# Mutating a nanobody against an HscB homolog

The target is the co-chaperone protein HscB homolog from Azotobacter vinelandii.

Target sequence: MGNASHFALFDLEPDFRLDQDRLAVRYRELVRRVHPDRFAGAPEREQRLALEEAARLNEAYQTLKSPSQRARYLLSLQGEELSQETTVQDPAFLMQQMELREELQELQDSADLAGVARFKRRLVQDQEQLNEGFAACWADPRRRDEAERLARRMQFLDKLFAEVRQLEERLDD

Starting nanobody, numbered sequentially rather than by an antibody scheme: QVQLVESGGGMVQPGGSLRLSCAASGFSLRSSYMSWVRRAPGKGPEWVSTINPKGSKTSYADSVKGRFTISRDNAKNTLYLQMNSLKPEDTALYYCARIGDGLDPEDDIHWGQGTQVTVSS

Folding the sequences together gives this model.
Amino acid sequence: MGNASHFALFDLEPDFRLDQDRLAVRYRELVRRVHPDRFAGAPEREQRLALEEAARLNEAYQTLKSPSQRARYLLSLQGEELSQETTVQDPAFLMQQMELREELQELQDSADLAGVARFKRRLVQDQEQLNEGFAACWADPRRRDEAERLARRMQFLDKLFAEVRQLEERLDD
Amino acid sequence: QVQLVESGGGMVQPGGSLRLSCAASGFSLRSSYMSWVRRAPGKGPEWVSTINPKGSKTSYADSVKGRFTISRDNAKNTLYLQMNSLKPEDTALYYCARIGDGLDPEDDIHWGQGTQVTVSS
């Protein structure tokens, strides 16, 4: 189960840094082999197995394609589970959560669409910095506590970014 | 719906004491990490203290260690901050905060409106 899971499906070594183009090419090759059109004349069981494999490939691809999901997946392969205790031992992150949530609430209350766009650009920059930070920490096994803290920040920013996009859509409506 | 209501703030002279309370509703305090956070005029939030669900582990910012004590009464669904030897630097709006998982899209950090503490001679 460990290192032979999602990465192995795409003939990749487990690592945060990966070749996105190779991942996409390998995914397309594998999905084509199990595409429903190839099994249209097959027995019902074979059609069902192909659909199940396609779903499995898609789940693995979506996990590895996303930096935040990839980071969480890598930590899970090492037997580490993200926990609330790691979060509460990071006061700077707790304060960041409060500041970002307050700022988003203010933008919503004032319906400031231009402010939402600026906030979104800042989140993209923060996401990029976290991705590079995680990559560096993951390369050093002695920095796994730091890698776990960064993975939590990455997950939070993804969640916040989704909420910002929803707000942007409501205000631009 | 999570609600947190802070109380017990006020004006006090340097060296004095206050006890803050935080009444929680919409969730069980027993299952949550809780923190006190403060915001001085014109400044961003500053973490003060955290307590685990059982109340057996606490942590404090260096600036308040030895002077402030966080505690909880899970039966009353209430969090407390005992503040002793208060200094003018402790003047701030004090919030209690429920620490979310961060991994669950529906489990956010929550805080109340805060209670004002003013330390002046």
């Amino acid at each position: 189960m460990g290192n032979a899971s999602h990465f192995a499906l795409f003939d990749l070594e487990p690592d945060f840094r990966l070749d996105q183009d190779r991942l996409a090419v390998r995914y397309r090759e594998l999905v084509r082999r199990v595409h429903p059109d190839r099994f249209a004349g097959a027995p019902e069981r074979e059609q069902r197995l192909a659909l199940e494999e396609a779903a499995r490939l898609n789940e693995a691809y979506q996990t590895l394609k996303s930096p935040s999901q990839r980071a969480r997946y890598l930590l899970s392969l090492q037997g580490e589970e993200l926990s609330q205790e790691t979060t509460v031992q990071d006061p700077a992150f707790l304060m960041q959560q409060m500041e970002l949530r307050e700022e988003l609430q203010e933008l919503q209350d004032s319906a400031d669409l231009a402010g939402v766009a600026r906030f979104k650009r800042r989140l993209v920059q923060d996401q990029e910095q976290l991705n590079e930070g995680f990559a560096a920490c993951w390369a050093d096994p002695r920095r796994r506590d730091e890698a776990e803290r960064l993975a939590r920040r990455m997950q939070f920013l993804d969640k916040l970014f989704a909420e910002v996009r929803q707000l942007e859509e409501r205000l631009d409506d | 719906q999570v609600q947190l209501v802070e109380s017990g703030g006020g004006m006090v002279q340097p060296g004095g004491s206050l006890r803050l309370s935080c009444a929680a509703s919409g969730f069980s305090l027993r299952s949550s990490y809780m923190s006190w956070v403060r915001r001085a005029p014109g400044k961003g939030p500053e973490w003060v203290s955290t307590i685990n669900p059982k109340g057996s582990k606490t942590s404090y910012a260096d600036s308040v260690k030895g002077r402030f004590t966080i505690s909880r009464d899970n039966a009353k669904n209430t969090l407390y901050l005992q503040m002793n030897s208060l200094k003018p630097e402790d003047t701030a709006l004090y919030y209690c905060a429920r620490i979310g998982d961060g991994l669950d899209p529906e489990d956010d950090i929550h805080w109340g409106q805060g209670t004002q503490v003013t330390v002046s001679s």

Nothing here has been measured: every structure and every effect on binding is a computed prediction.

## The CDR3 loop and CDR2

Does L103S help or harm the nanobody's binding?

Prediction: It harms binding, so the starting design remains the baseline. Leu103, in CDR3, rests against the target's Arg72, Leu82 and Gln155. With serine there, the nanobody has no reliable placement on the target. A small polar side chain probably cannot replace leucine's hydrophobic contact.

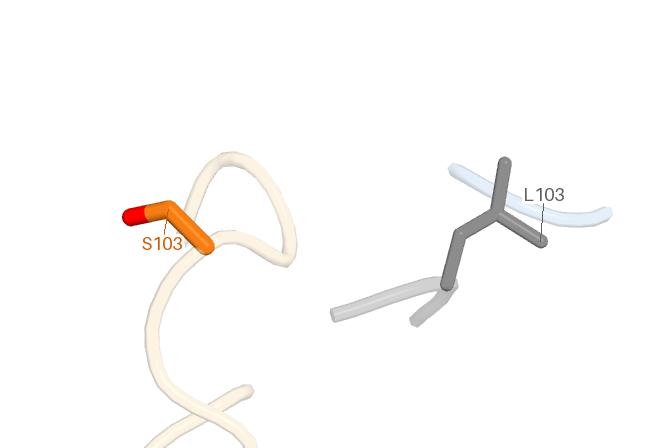
L103S is shown with the old binder laid onto the new pose, the old side chain gray and the new one orange, and no target residue (blue in other views) near enough to draw. Here and below, any dashes link polar atoms that lie close in one sampled model; the description keeps to bonds found in a majority of the models.

Would G100T, G102M and D107E together strengthen the grip on the target?

Prediction: No, binding stays roughly where it is, and these CDR3 mutations are dropped. Gly102 only grazes the target, whereas Met102 lies against its Phe93, Arg152, Gln155 and Phe156. Glu107 gains a backbone hydrogen bond to target Lys159, and Thr100 makes little contact. The nanobody also shifts, taking its Ile99 away from target Val88 and Leu94, so gains and losses may cancel.

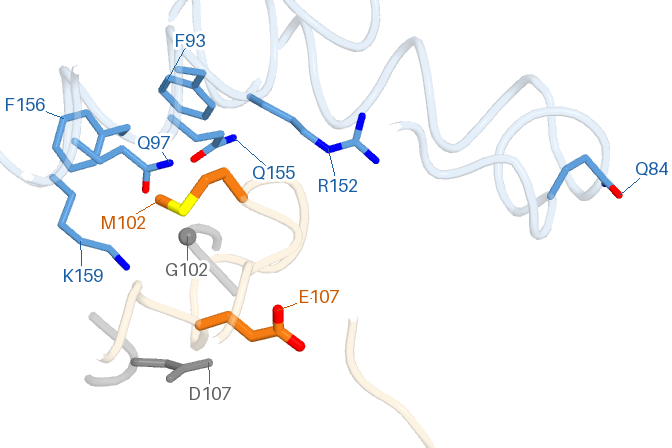
G102M and D107E are shown with target residues including Phe93, Arg152, Phe156 and Lys159.

What is the verdict on K57I, D101Q and L103D together?

Prediction: Unfavourable; binding goes down, and the baseline stands. Lys57 in CDR2 only brushes target Glu85, but in CDR3 Asp101 forms a salt bridge with target Arg152, and Leu103 supplies hydrophobic packing. The variant yields no dependable complex. Neutralising Asp101 or putting a charge beside target Leu82 could each be costly, though the effects cannot be separated.

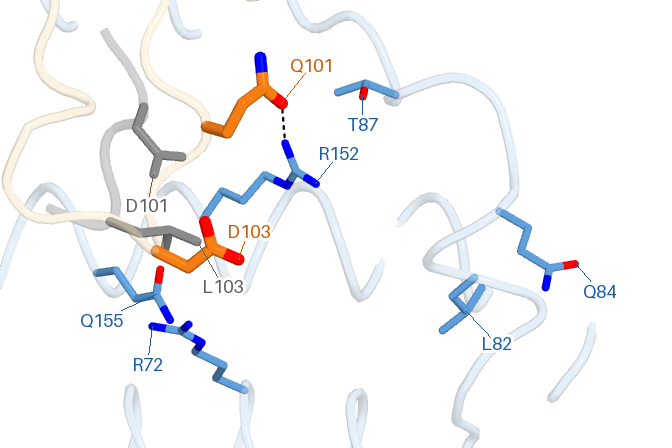
L103D and D101Q are shown with target residues including Arg72, Leu82, Arg152 and Gln155.

## Around CDR1

Does S35Y help or harm binding?

Prediction: Neither, really, and it is not kept. Ser35 in CDR1 scarcely reaches target Leu94. The larger tyrosine presses on the target's Pro91 and Leu94 and hydrogen bonds to the backbone of its Val88 and Asp90. However, the nanobody moves, and its Tyr33 and Ile99 both lose their packing against target Val88, which may offset the new contacts.

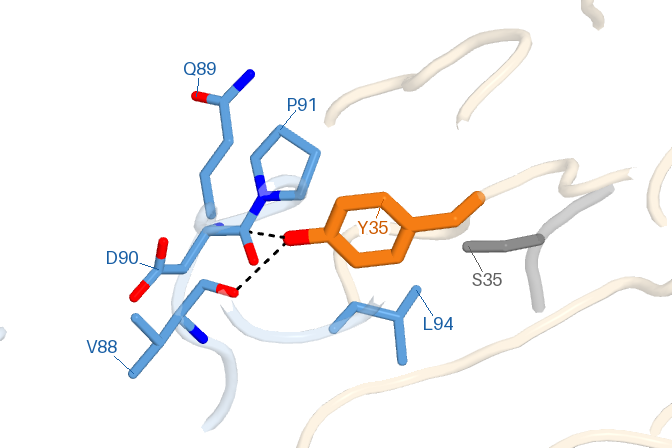
S35Y is shown with target Val88, Gln89, Asp90, Pro91 and Leu94.

Would Y33K tighten the nanobody's hold?

Prediction: No, it weakens the hold greatly, and Tyr33 stays. This CDR1 ring lies against target Gln84 and Val88, and with lysine the binding position becomes uncertain. A flexible, charged chain is probably a poor substitute for a flat ring on this surface.

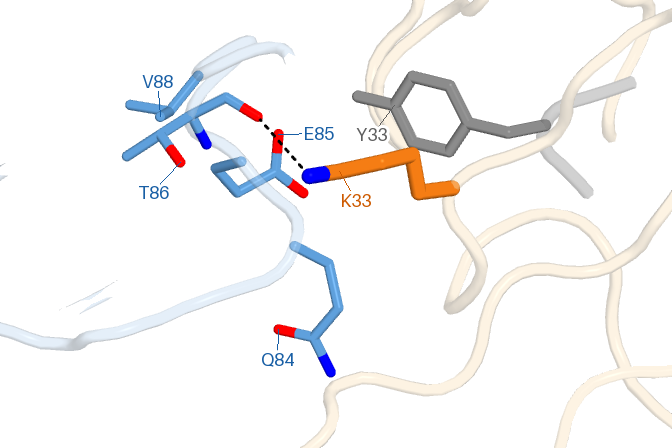
Y33K is shown with target Gln84, Glu85, Thr86 and Val88.

How does a variant with Y33R, D101W and D104W fare?

Prediction: Very unfavourably; binding falls steeply, and the baseline is unchanged. The variant removes the CDR1 ring and the CDR3 salt bridge to target Arg152, and adds bulk where Asp104 only skims target Lys159. No convincing complex emerges. The result fits that of Y33K, but any of the mutations could contribute.

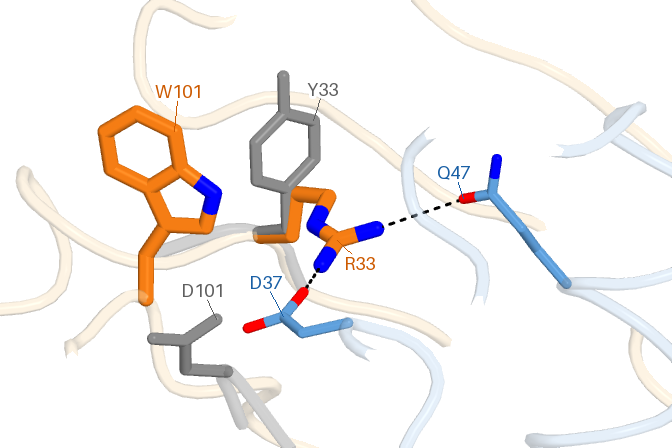
Y33R and D101W are shown with target Asp37 and Gln47, the old binder laid onto the new pose.

## CDR3 along the target's Arg152 and Arg101

Is G102S a help or a hindrance to binding?

Prediction: It helps, and this variant becomes the baseline. Gly102 in CDR3 has only glancing contact with target Gln155 and Phe156. Serine settles against target Phe93 and Arg152 and hydrogen bonds to that arginine's backbone, while the nanobody's Asp107 gains a backbone hydrogen bond to target Lys159. A small hydroxyl side chain seems to add contact without displacing the nanobody. The earlier methionine came with a shift, though also with other mutations.

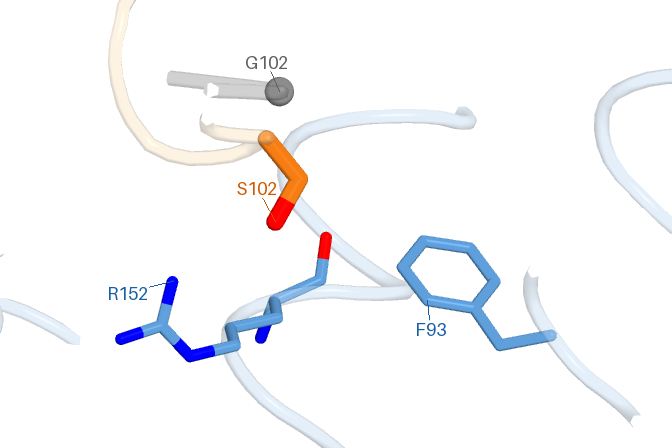
G102S is shown with target Phe93 and Arg152.

Would G100A, E106D and D108E together firm up the grip?

Prediction: No, they weaken it, and the set is dropped. Locally, these CDR3 changes look mild. Ala100 just reaches target Gln84, Asp106 gains a backbone hydrogen bond to target Lys159, and Glu108 keeps aspartate's salt bridge to target Arg101. Elsewhere, the nanobody's Asp101 loses its salt bridge to target Arg152, and its Ser102 leaves target Phe93. Those indirect losses may explain the decline, but no single mutation can be blamed.

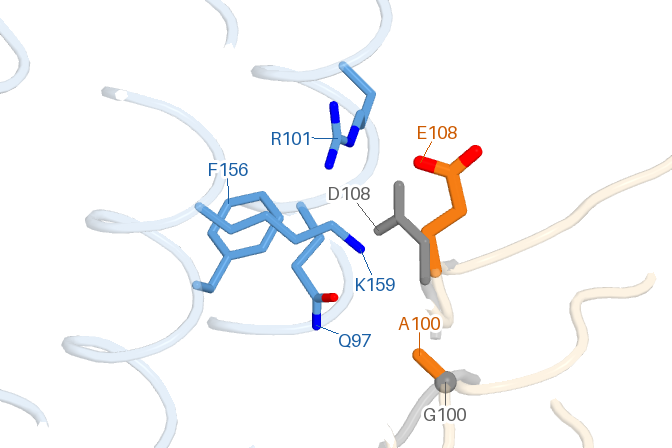
D108E and G100A are shown with target Gln97, Arg101, Phe156 and Lys159.

What verdict does D101L earn?

Prediction: Strongly unfavourable; binding drops sharply, so Asp101 stays. Leucine at this CDR3 position touches target Glu85 and makes a backbone hydrogen bond to target Arg152, but cannot pair with the arginine's charge as aspartate does. The nanobody's Leu103 also comes away from target Leu82 and Gln155. The salt bridge probably helps seat this stretch of the loop.

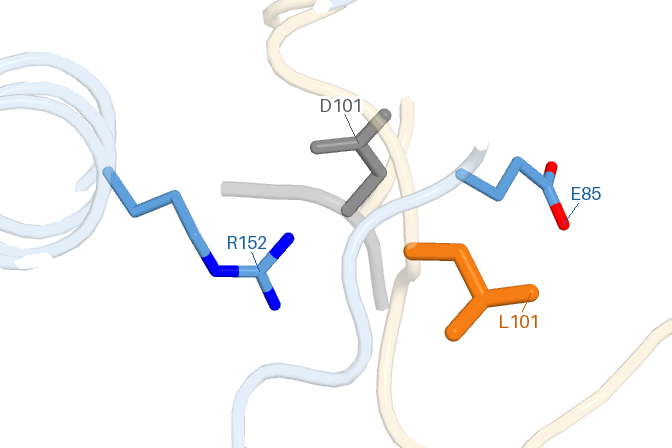
D101L is shown with target Glu85 and Arg152, the old binder laid onto the new pose.

Does D108E alone help or harm binding?

Prediction: It harms binding severely and is not kept. Asp108 in CDR3 forms a salt bridge with target Arg101, and with glutamate the complex cannot be modelled reliably. The charge is the same, so the extra length may matter. Yet Glu108 keeps that bridge alongside G100A and E106D, so the contacts do not explain the size of this loss.

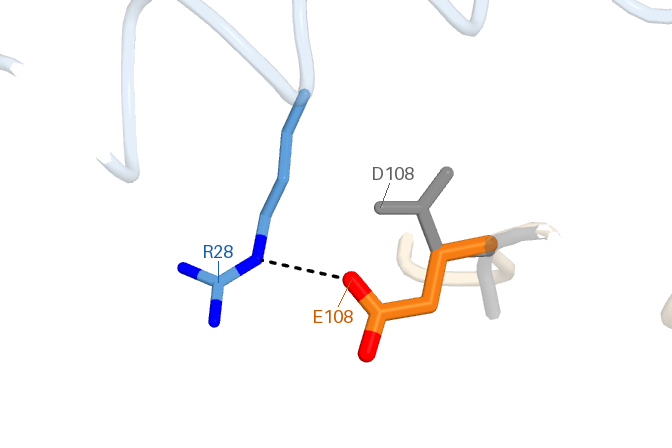
D108E is shown with target Arg28, the old binder laid onto the new pose.

## The loops facing the target's Arg72 and Thr87

Would Y33H, L103W and D107E together strengthen binding?

Prediction: Yes, they strengthen it, and all three join G102S in the baseline. In CDR3, Trp103 keeps leucine's backbone hydrogen bond to target Arg72 and its packing against target Arg72, Leu82, Arg152 and Gln155, while also reaching Ala151. In CDR1, His33 rests on target Val88, whereas Tyr33 in the outgoing baseline only brushes target Gln84 and Glu85. Glu107 loses the backbone hydrogen bond to target Lys159. A broad indole ring suits arginine side chains and could account for the gain, but this variant does not isolate it.

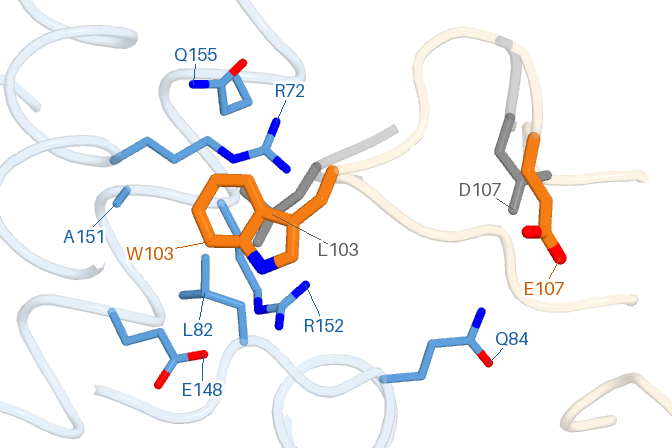
L103W and D107E are shown with target residues including Arg72, Leu82, Ala151, Arg152 and Gln155.

How should W103S be judged for binding?

Prediction: Highly unfavourable; binding falls far below the baseline, which keeps Trp103. Serine holds none of tryptophan's contacts around target Arg72 and Arg152, and the nanobody sits differently. Together with L103S, this suggests that the position needs a large, mostly hydrophobic side chain.

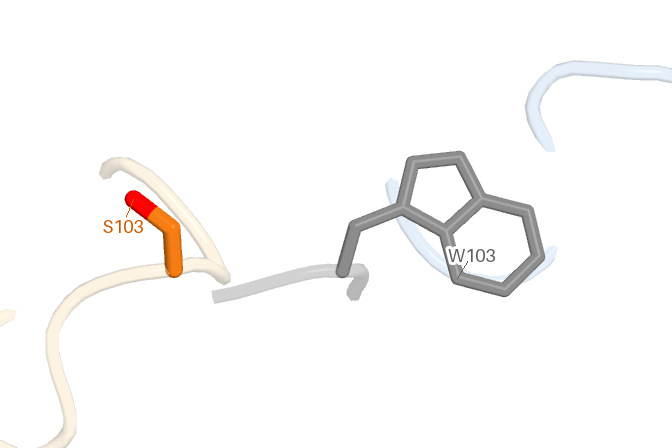
W103S is shown with the old binder laid onto the new pose and no target residue near enough to draw.

Does G100A help or harm binding by itself?

Prediction: It helps slightly and enters the baseline. Gly100 in CDR3 grazes target Thr87, while alanine has no lasting contact with the target. The nanobody's Glu107 gains a backbone hydrogen bond to target Lys159, and its Ile99 leaves target Val88. These contacts offer no clear explanation, although alanine may stiffen the loop a little.

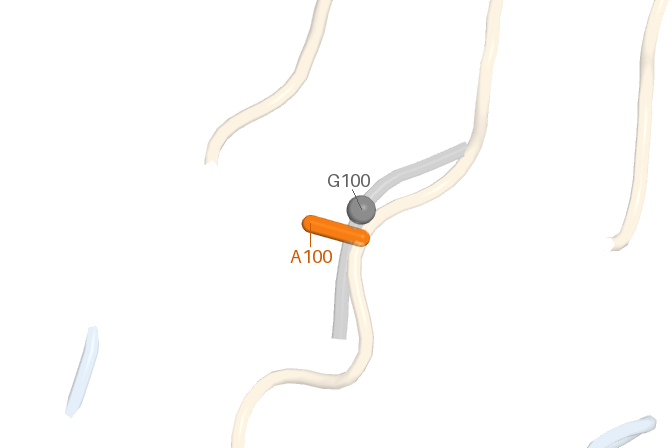
G100A is shown with no target residue close enough to draw.

Would H33Y, S59Q and W103K together improve the grip?

Prediction: No, they weaken it greatly, and the baseline stands. Beforehand, His33 in CDR1 lies against target Thr87, Ser59 in CDR2 has no stable contact, and Trp103 covers target Arg72, Ala151, Arg152 and Gln155. The variant has no trustworthy placement. Swapping the indole for a positive charge beside target arginines is a plausible cause, though the other mutations may contribute.

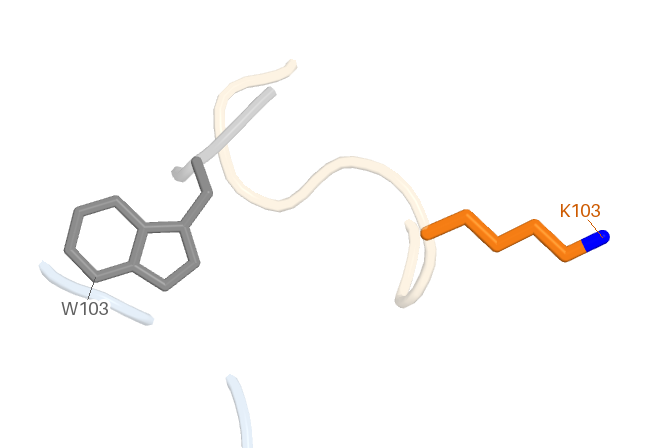
W103K is shown with the old binder laid onto the new pose and no target residue within drawing distance.

## The whole interface

The best design carries Y33H, G100A, G102S, L103W and D107E. It is predicted to bind far better than the starting nanobody, with moderate confidence in the modelled interface.

Final sequence: QVQLVESGGGMVQPGGSLRLSCAASGFSLRSSHMSWVRRAPGKGPEWVSTINPKGSKTSYADSVKGRFTISRDNAKNTLYLQMNSLKPEDTALYYCARIADSWDPEEDIHWGQGTQVTVSS

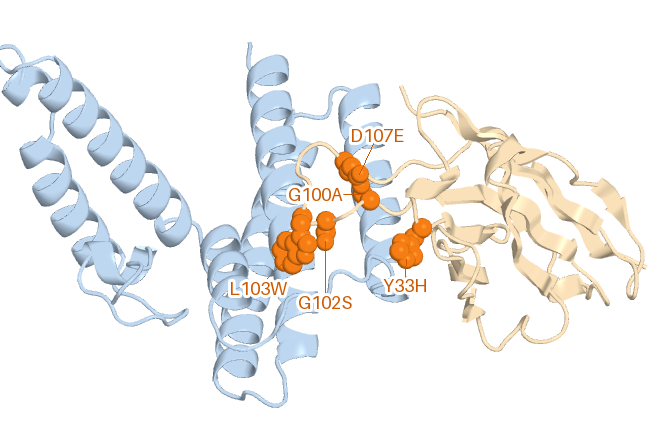
The final complex is shown with the target pale blue, the binder pale orange and the side chains that differ from the start as orange spheres.

The predictions favour a CDR3 that complements the target's arginines. That means aspartate at 101 for target Arg152, aspartate at 108 for target Arg101 and Lys159, a small hydrogen-bonding serine at 102, and a large hydrophobic side chain such as tryptophan at 103. Alanine has a slight edge over glycine at 100, and position 33 in CDR1 appears to suit a ring, either histidine or tyrosine.

The modelled interface also rests on positions that no variant changes. The nanobody's Val37, Pro45, Trp47, Ile99, Ile109 and Trp111 cover the helical surface around target Leu94, Met95 and Met98. Its Arg39 pairs with target Glu102.

The predictions argue against serine at 103, lysine at 33, removing the charge at 101 and lengthening the acid at 108. Charged residues at 103 also look unpromising, though they appear only alongside other mutations. Added bulk that shifts the nanobody brings no predicted gain here, so the favoured changes are those that add contact while leaving it seated.